# Designing a minibinder against a DRTGG domain

A leucine near the end of a helix, its nonpolar side chain flanked by charged neighbours, marked the binding site on the target, a bacterial DRTGG domain-containing protein.

Target sequence: MKLSEVIDVIDGKVLCCTDLLDKEVKFGFSSDLMSDVLTLRDDDILLITGLANVQSVRTAELSDINAIVLVRNKVATQAMIDMATDADIMIITTKHSMFKASGLLFGKGLSPIY

Starting minibinder, 80 residues: MSKIEKLLEKQKKFLEENEEEFPEETKEIYKLFDKLMEKGLKKKIYKYKGYWLDEGIEKYPKSEIIKIILLTLEKIDEKN

Here is the predicted structure of the unmutated complex.
Amino acid sequence: MKLSEVIDVIDGKVLCCTDLLDKEVKFGFSSDLMSDVLTLRDDDILLITGLANVQSVRTAELSDINAIVLVRNKVATQAMIDMATDADIMIITTKHSMFKASGLLFGKGLSPIY
Amino acid sequence: MSKIEKLLEKQKKFLEENEEEFPEETKEIYKLFDKLMEKGLKKKIYKYKGYWLDEGIEKYPKSEIIKIILLTLEKIDEKN
Repeated sequence: MKLSEVIDVIDGKVLCCTDLLDKEVKFGFSSDLMSDVLTLRDDDILLITGLANVQSVRTAELSDINAIVLVRNKVATQAMIDMATDADIMIITTKHSMFKASGLLFGKGLSPIY
Repeated sequence: MSKIEKLLEKQKKFLEENEEEFPEETKEIYKLFDKLMEKGLKKKIYKYKGYWLDEGIEKYPKSEIIKIILLTLEKIDEKN
């Protein structure tokens, strides 16, 4: 699933790294627990979270995740946007809750990790 | 005192206060930390875990902070 398709599915807004629109993701992972994200080993993960801060970006960077969906119209701080830009991580915001965004993406064929 | 030196002191204090409750995790943290310090990876360690030691300790359960410290060191070790 291309990130451009992810955006369409979740009625998303892109905040940075628009040059990644053609990048593909294979897996979705929905969590607010960064320790769980740090256990992930797969490539091409889309992180779906309500944690709108720099720690989510640092965790994604360390885990080789290049795309984050912020749920519930969470506002990304400028520090988060700057850090994500430097790390080549796209931030997408959506009005949907974590469950709704996850369900929409799963219904369109995004695979779970477990 | 530098930012990293302050974080080292916070780490030492946090681990000492929690080693009885989390003995196996703390042991592994000490091993991995010493290994990565000998490799000269001090700045990288604190790039990824500084917040958790500084502000995170007051916001998250001790078990979450211990897991994040350990998993962060494991990820850095795998990449280097």

That leucine, target L62, touched both helix 3 and helix 4 of the binder. Each candidate was built on the best design so far and compared with it. All structures and effects described here were computed predictions, assessed at the interface, rather than measurements.

## The two contacting helices

The first candidate carried Y51Q/E64H. Binder Y51 had rested against target Q55, and binder E64 had hydrogen-bonded to the side chain and backbone of target S35. The pair was predicted to impair binding. The glutamine found a hydrogen bond to target R58, but the histidine only grazed target L33 and S35, suggesting that it replaced the carboxylate poorly.

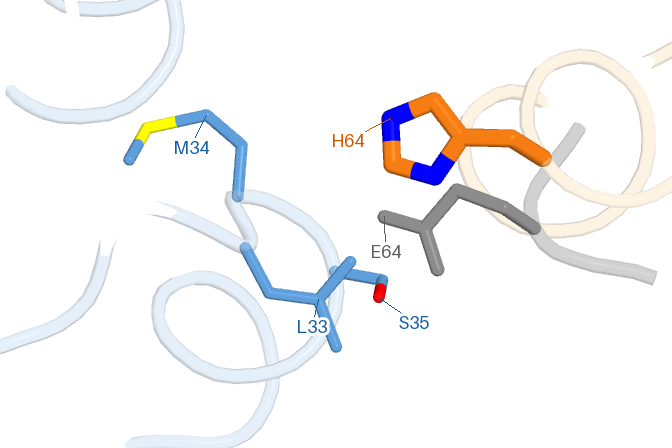
Binder E64H beside target L33, M34 and S35, with the old side chain gray, the new one orange and target residues blue. Here and below, any dashes link polar atoms that lie close in one sampled model; some don't hold up in repeat predictions, and the text doesn't count them.

In I68T/T72I, the original isoleucine had touched target S35 and L38, and the threonine target L62. The exchange was predicted to be deleterious. Although binder I72 reached both leucines, T68 scarcely met the target, so lost nonpolar packing may have outweighed the gain.

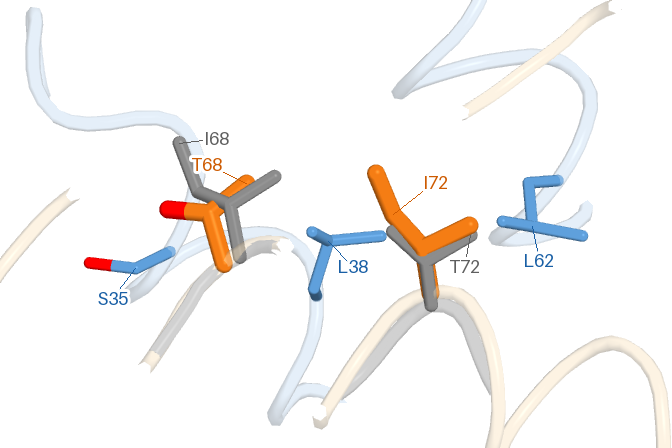
Binder I68T/T72I with target S35, L38 and L62.

I68P/K79R changed the same isoleucine and a lysine that had hydrogen-bonded to the backbone of target L62 and paired with target D64. Binding was predicted to be severely impaired. No reliable pose emerged, plausibly because proline, lacking a backbone amide hydrogen, disrupted helix 4.

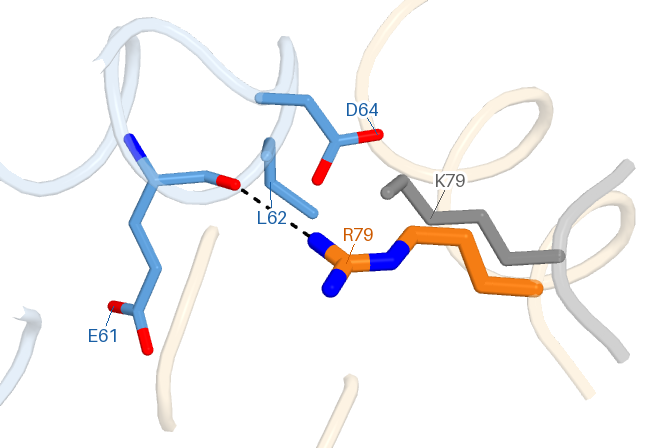
Binder K79R with target E61, L62 and D64.

K67L/T72P replaced residues that had leaned on target S35 and L62, respectively. It was predicted to be strongly deleterious. The binder could not be placed with confidence, and a proline inside the helix was again a likely cause.

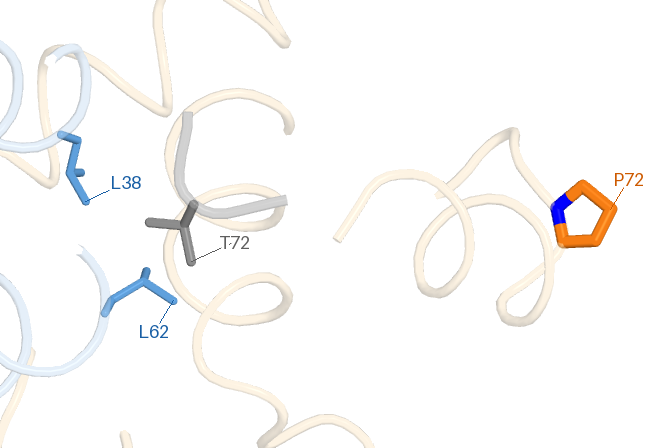
Binder T72P, overlaid on the earlier pose, with target L38 and L62.

I68T/K75E altered the isoleucine on target S35 and L38, plus a lysine that had touched target L38 and L62 and hydrogen-bonded to the L40 backbone. The predicted impairment of binding was large, and the pose was uncertain. Glutamate could not donate that hydrogen bond, which may have compounded the cost of a smaller residue at 68.

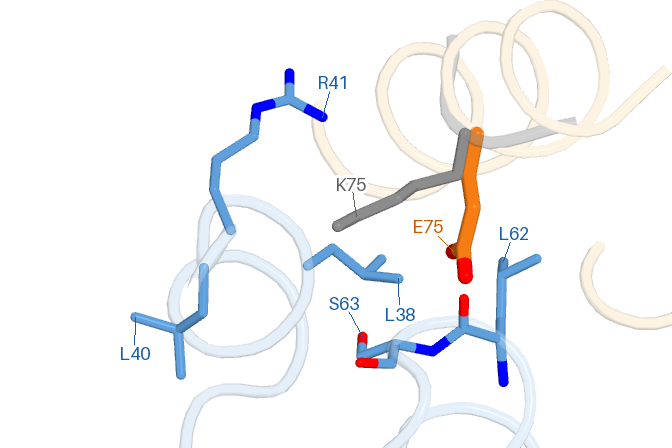
Binder K75E, overlaid on the earlier pose, with target L38, L40, R41, L62 and S63.

Before Y48W/K67R, the tyrosine had lain across target R58, E61 and L62, and the lysine against target S35. These substitutions were predicted to impair binding. Tryptophan kept the same partners, while arginine added a hydrogen bond to target S35 and a salt bridge to D36, so the contacts did not explain the result.

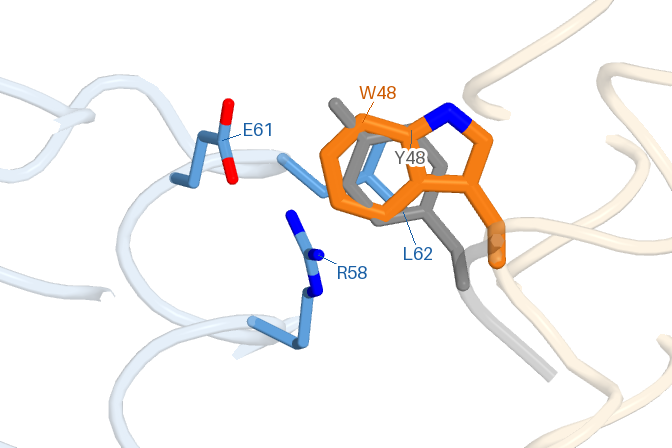
Binder Y48W with target R58, E61 and L62.

## The charged edge of the site

Y60I/K75R changed a loop tyrosine that had brushed target L51 and the lysine bonded to the backbone of target L40. This candidate was predicted to improve binding and became the best design so far. Binder I60 made no lasting contact, whereas R75 hydrogen-bonded to the backbones of target L40, L62 and S63 and formed a salt bridge with target D64. Arginine's broad, donor-rich end probably suited these acceptors despite the nearby positive charge of target R41, though neither substitution was tested alone.

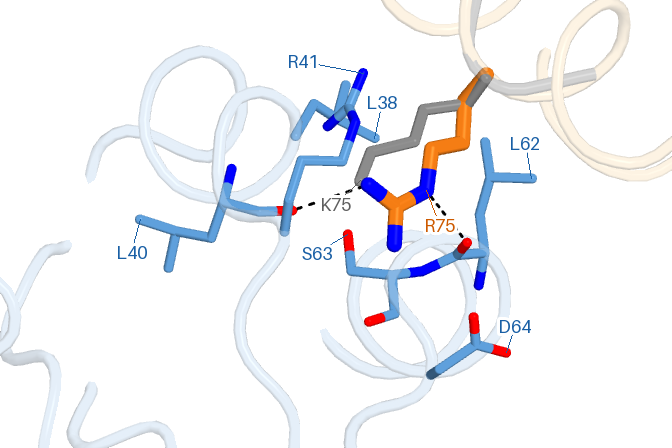
Binder K75R with target L38, L40, R41, L62, S63 and D64.

With Y60I/K75R carried forward, K47R/K79P replaced lysines that had formed salt bridges with target E61 and D64, respectively. It was predicted to be highly deleterious. The pose shifted, both bridges disappeared, and binder R75 also lost its bridge to target D64. These charge pairs may have helped hold the binder in position.

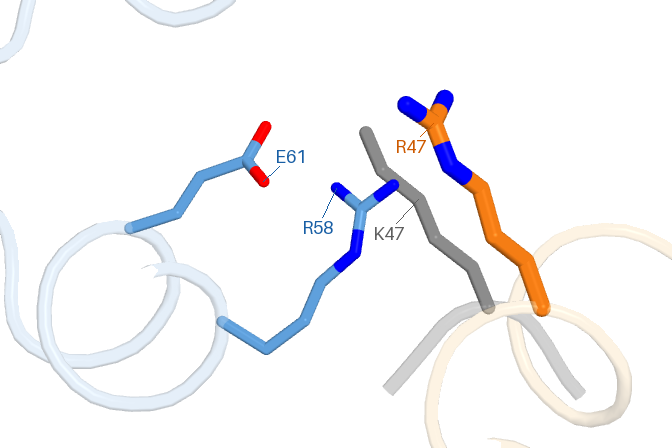
Binder K47R with target R58 and E61.

## The contact face of helix 4

E64A/L71I removed the glutamate bonded to target S35 and reshaped a leucine nestled against target S35, L38 and T39. Predicted binding was greatly impaired, with no dependable pose. Alanine could not reproduce the glutamate's hydrogen bonds, and isoleucine, branching close to the backbone, may have fitted poorly.

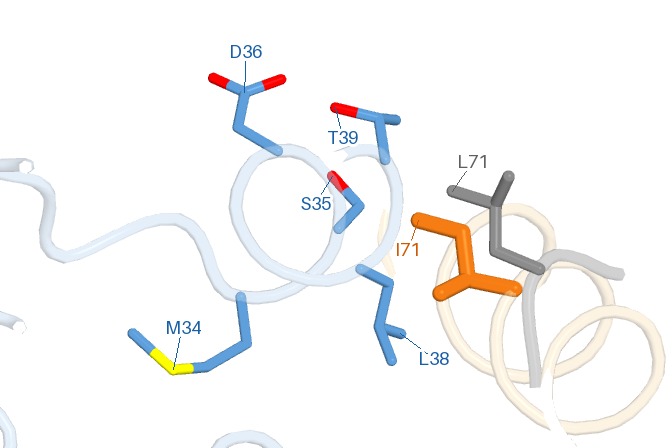
Binder L71I, overlaid on the earlier pose, with target M34, S35, D36, L38 and T39.

I68L/R75K changed the isoleucine on target S35 and the arginine spanning target L40, L62, S63 and D64. The combination was predicted to impair binding sharply. Leucine added contact with target M34, but lysine hydrogen-bonded only to the target L38 and L40 backbones and lacked the salt bridge. This supported a role for arginine, although binder E64 also lost its bond to the target S35 backbone.

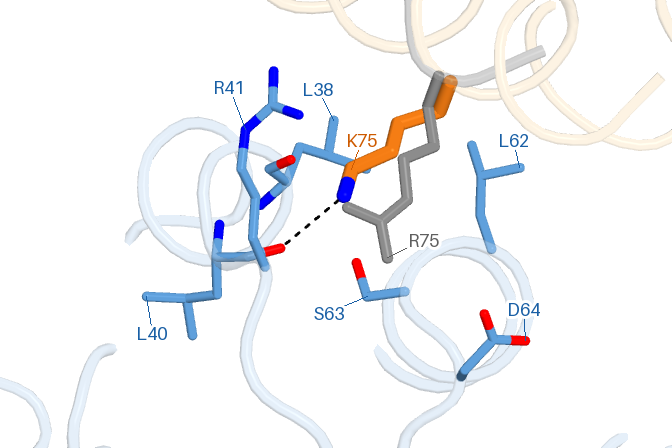
Binder R75K with target L38, L40, R41, L62, S63 and D64.

L71A/R75G shortened both the leucine on target S35, L38 and T39 and that same arginine. A strongly deleterious effect was predicted. No trustworthy arrangement was found, presumably because little remained at either position to pack or form hydrogen bonds.

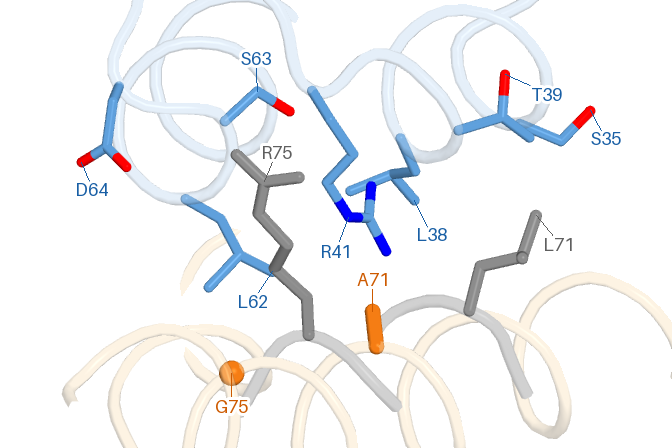
Binder L71A/R75G, overlaid on the earlier pose, with target S35, L38, T39, R41, L62, S63 and D64.

L71Q/T72I made the leucine beside target L38 polar and the threonine on target L62 nonpolar. It was predicted to impair binding severely, leaving the binder's placement unresolved. Partly burying an amide against target L38 may have been costly.

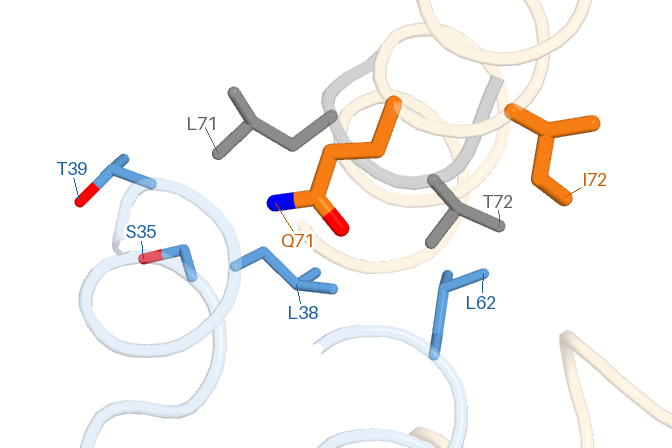
Binder L71Q/T72I, overlaid on the earlier pose, with target S35, L38, T39 and L62.

L71V/E78K trimmed the same leucine and reversed the charge of a glutamate paired with target R41. This pair was predicted to be very deleterious. The model gave no secure pose, and both reduced packing and repulsion from target R41 were plausible causes.

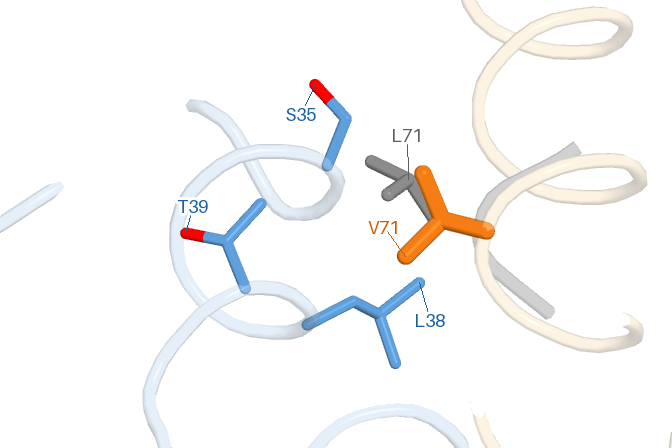
Binder L71V with target S35, L38 and T39.

## Packing across both helices

Y48M/T72M put methionines in place of two residues that had shared target L62, the tyrosine also covering target R58 and E61. The substitutions were predicted to impair binding greatly. New contacts could not be assigned reliably, but a flexible chain was perhaps a poor substitute for a flat ring.

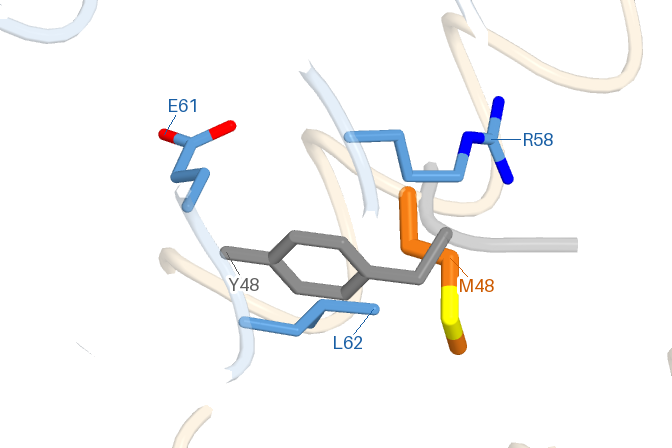
Binder Y48M with target R58, E61 and L62.

I68V/E78D took one carbon each from the isoleucine on target S35 and the glutamate paired with target R41. The change was predicted to be deleterious. Aspartate kept the salt bridge and valine touched target M34 and S35, but binder Y51 and W52 lost contact with target V54 and Q55, respectively. Shortening side chains on helix 4 may have altered how helix 3 sat.

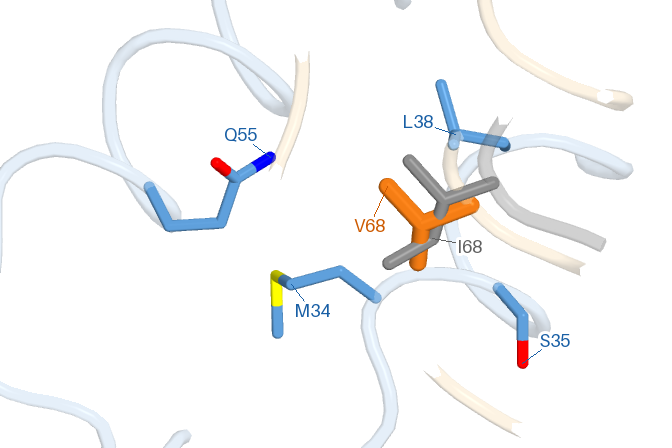
Binder I68V with target M34, S35, L38 and Q55.

Both residues replaced in I68M/L71P had touched target S35, with the leucine also reaching L38 and T39. Binding was predicted to be heavily impaired. There was no convincing pose, as might be expected if proline both removed packing and distorted helix 4.

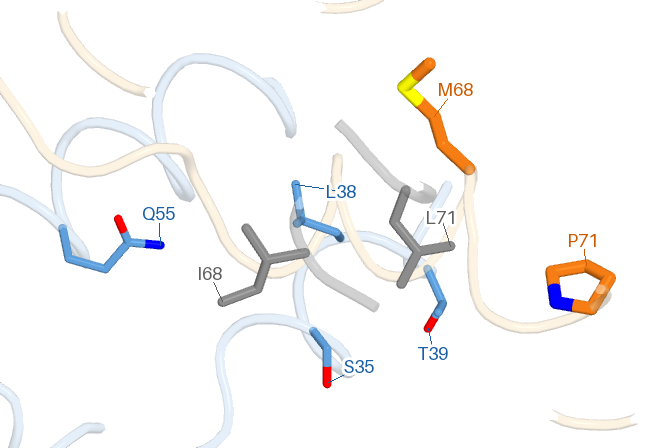
Binder I68M/L71P, overlaid on the earlier pose, with target S35, L38, T39 and Q55.

Y51Q/L71K exchanged the tyrosine on target V54 and Q55, along with that leucine. It too was predicted to be strongly deleterious, and the complex remained ill defined. A charge at binder position 71 probably suited the surface around target L38 poorly.

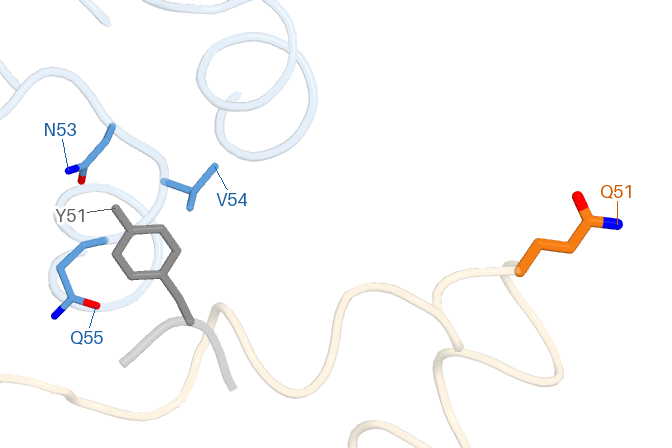
Binder Y51Q, overlaid on the earlier pose, with target N53, V54 and Q55.

Y48F/Y51P changed two helix 3 tyrosines, one lying on target R58, E61 and L62, the other on target V54 and Q55. This candidate was predicted to be beneficial and became the best design so far. Phenylalanine retained the same partners, suggesting that the hydroxyl was dispensable. Proline kept its position's packing, and its backbone gained a hydrogen bond to target Q55. Its rigidity may have favored that geometry, but the contributions of the two substitutions could not be separated.

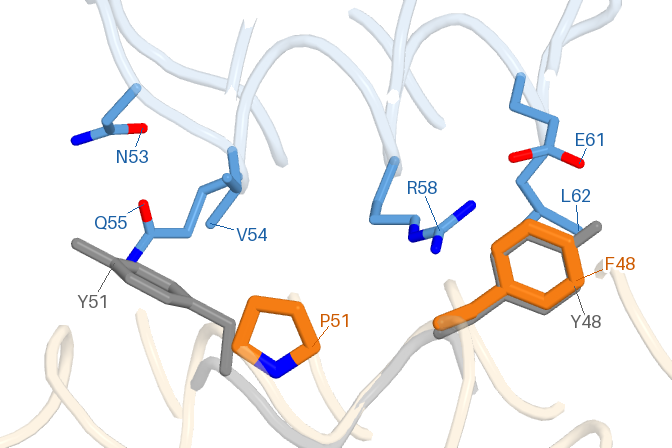
Binder Y48F/Y51P with target N53, V54, Q55, R58, E61 and L62.

On that background, E9I/I68V replaced a helix 1 glutamate without steady target contact and the isoleucine on target S35. It was predicted to impair binding. Binder I9 also lacked steady contact, and V68 touched target S35 and L38, so the contacts offered no clear explanation.

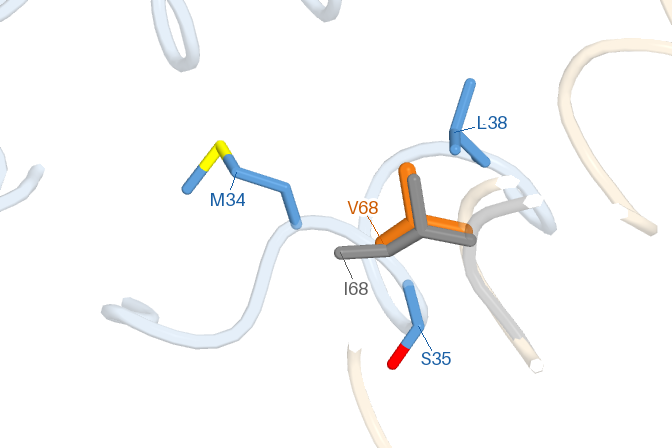
Binder I68V with target M34, S35 and L38.

## The interface as a whole

The best design overall carried Y48F/Y51P/Y60I/K75R and was predicted to improve binding greatly over the start.

Final sequence: MSKIEKLLEKQKKFLEENEEEFPEETKEIYKLFDKLMEKGLKKKIYKFKGPWLDEGIEKIPKSEIIKIILLTLERIDEKN

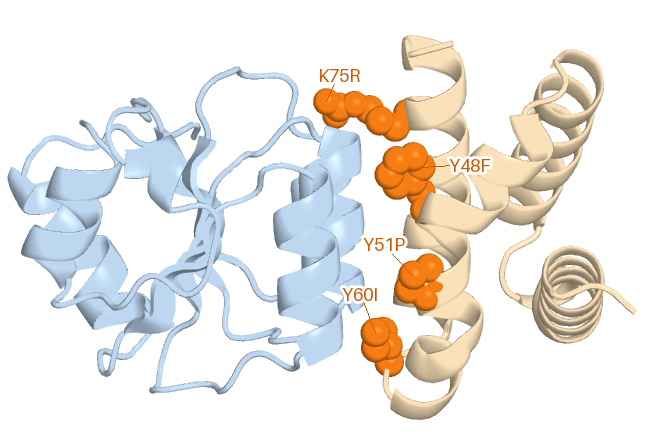
The final complex, with the target pale blue, the binder pale orange and side chains differing from the start as orange spheres.

On binder helix 3, the predictions favored a ring at 48 across target R58, E61 and L62, best as phenylalanine combined with proline at 51. Binder K47 paired with target E61, while W52, never varied, covered target M34 and Q55.

On helix 4, they favored nonpolar I68 and L71 around target S35 and L38, with the small T72 against target L62. Polar binder residues framed this patch: E64 accepted hydrogen bonds from target S35, E78 paired with target R41, and R75 and K79 engaged the target's backbone and D64.

The predictions disfavored proline in helix 4, removal or reversal of those framing charges, and every candidate that replaced binder I68 or L71, even conservatively. Because substitutions always came in pairs, these preferences for individual positions remained inferences.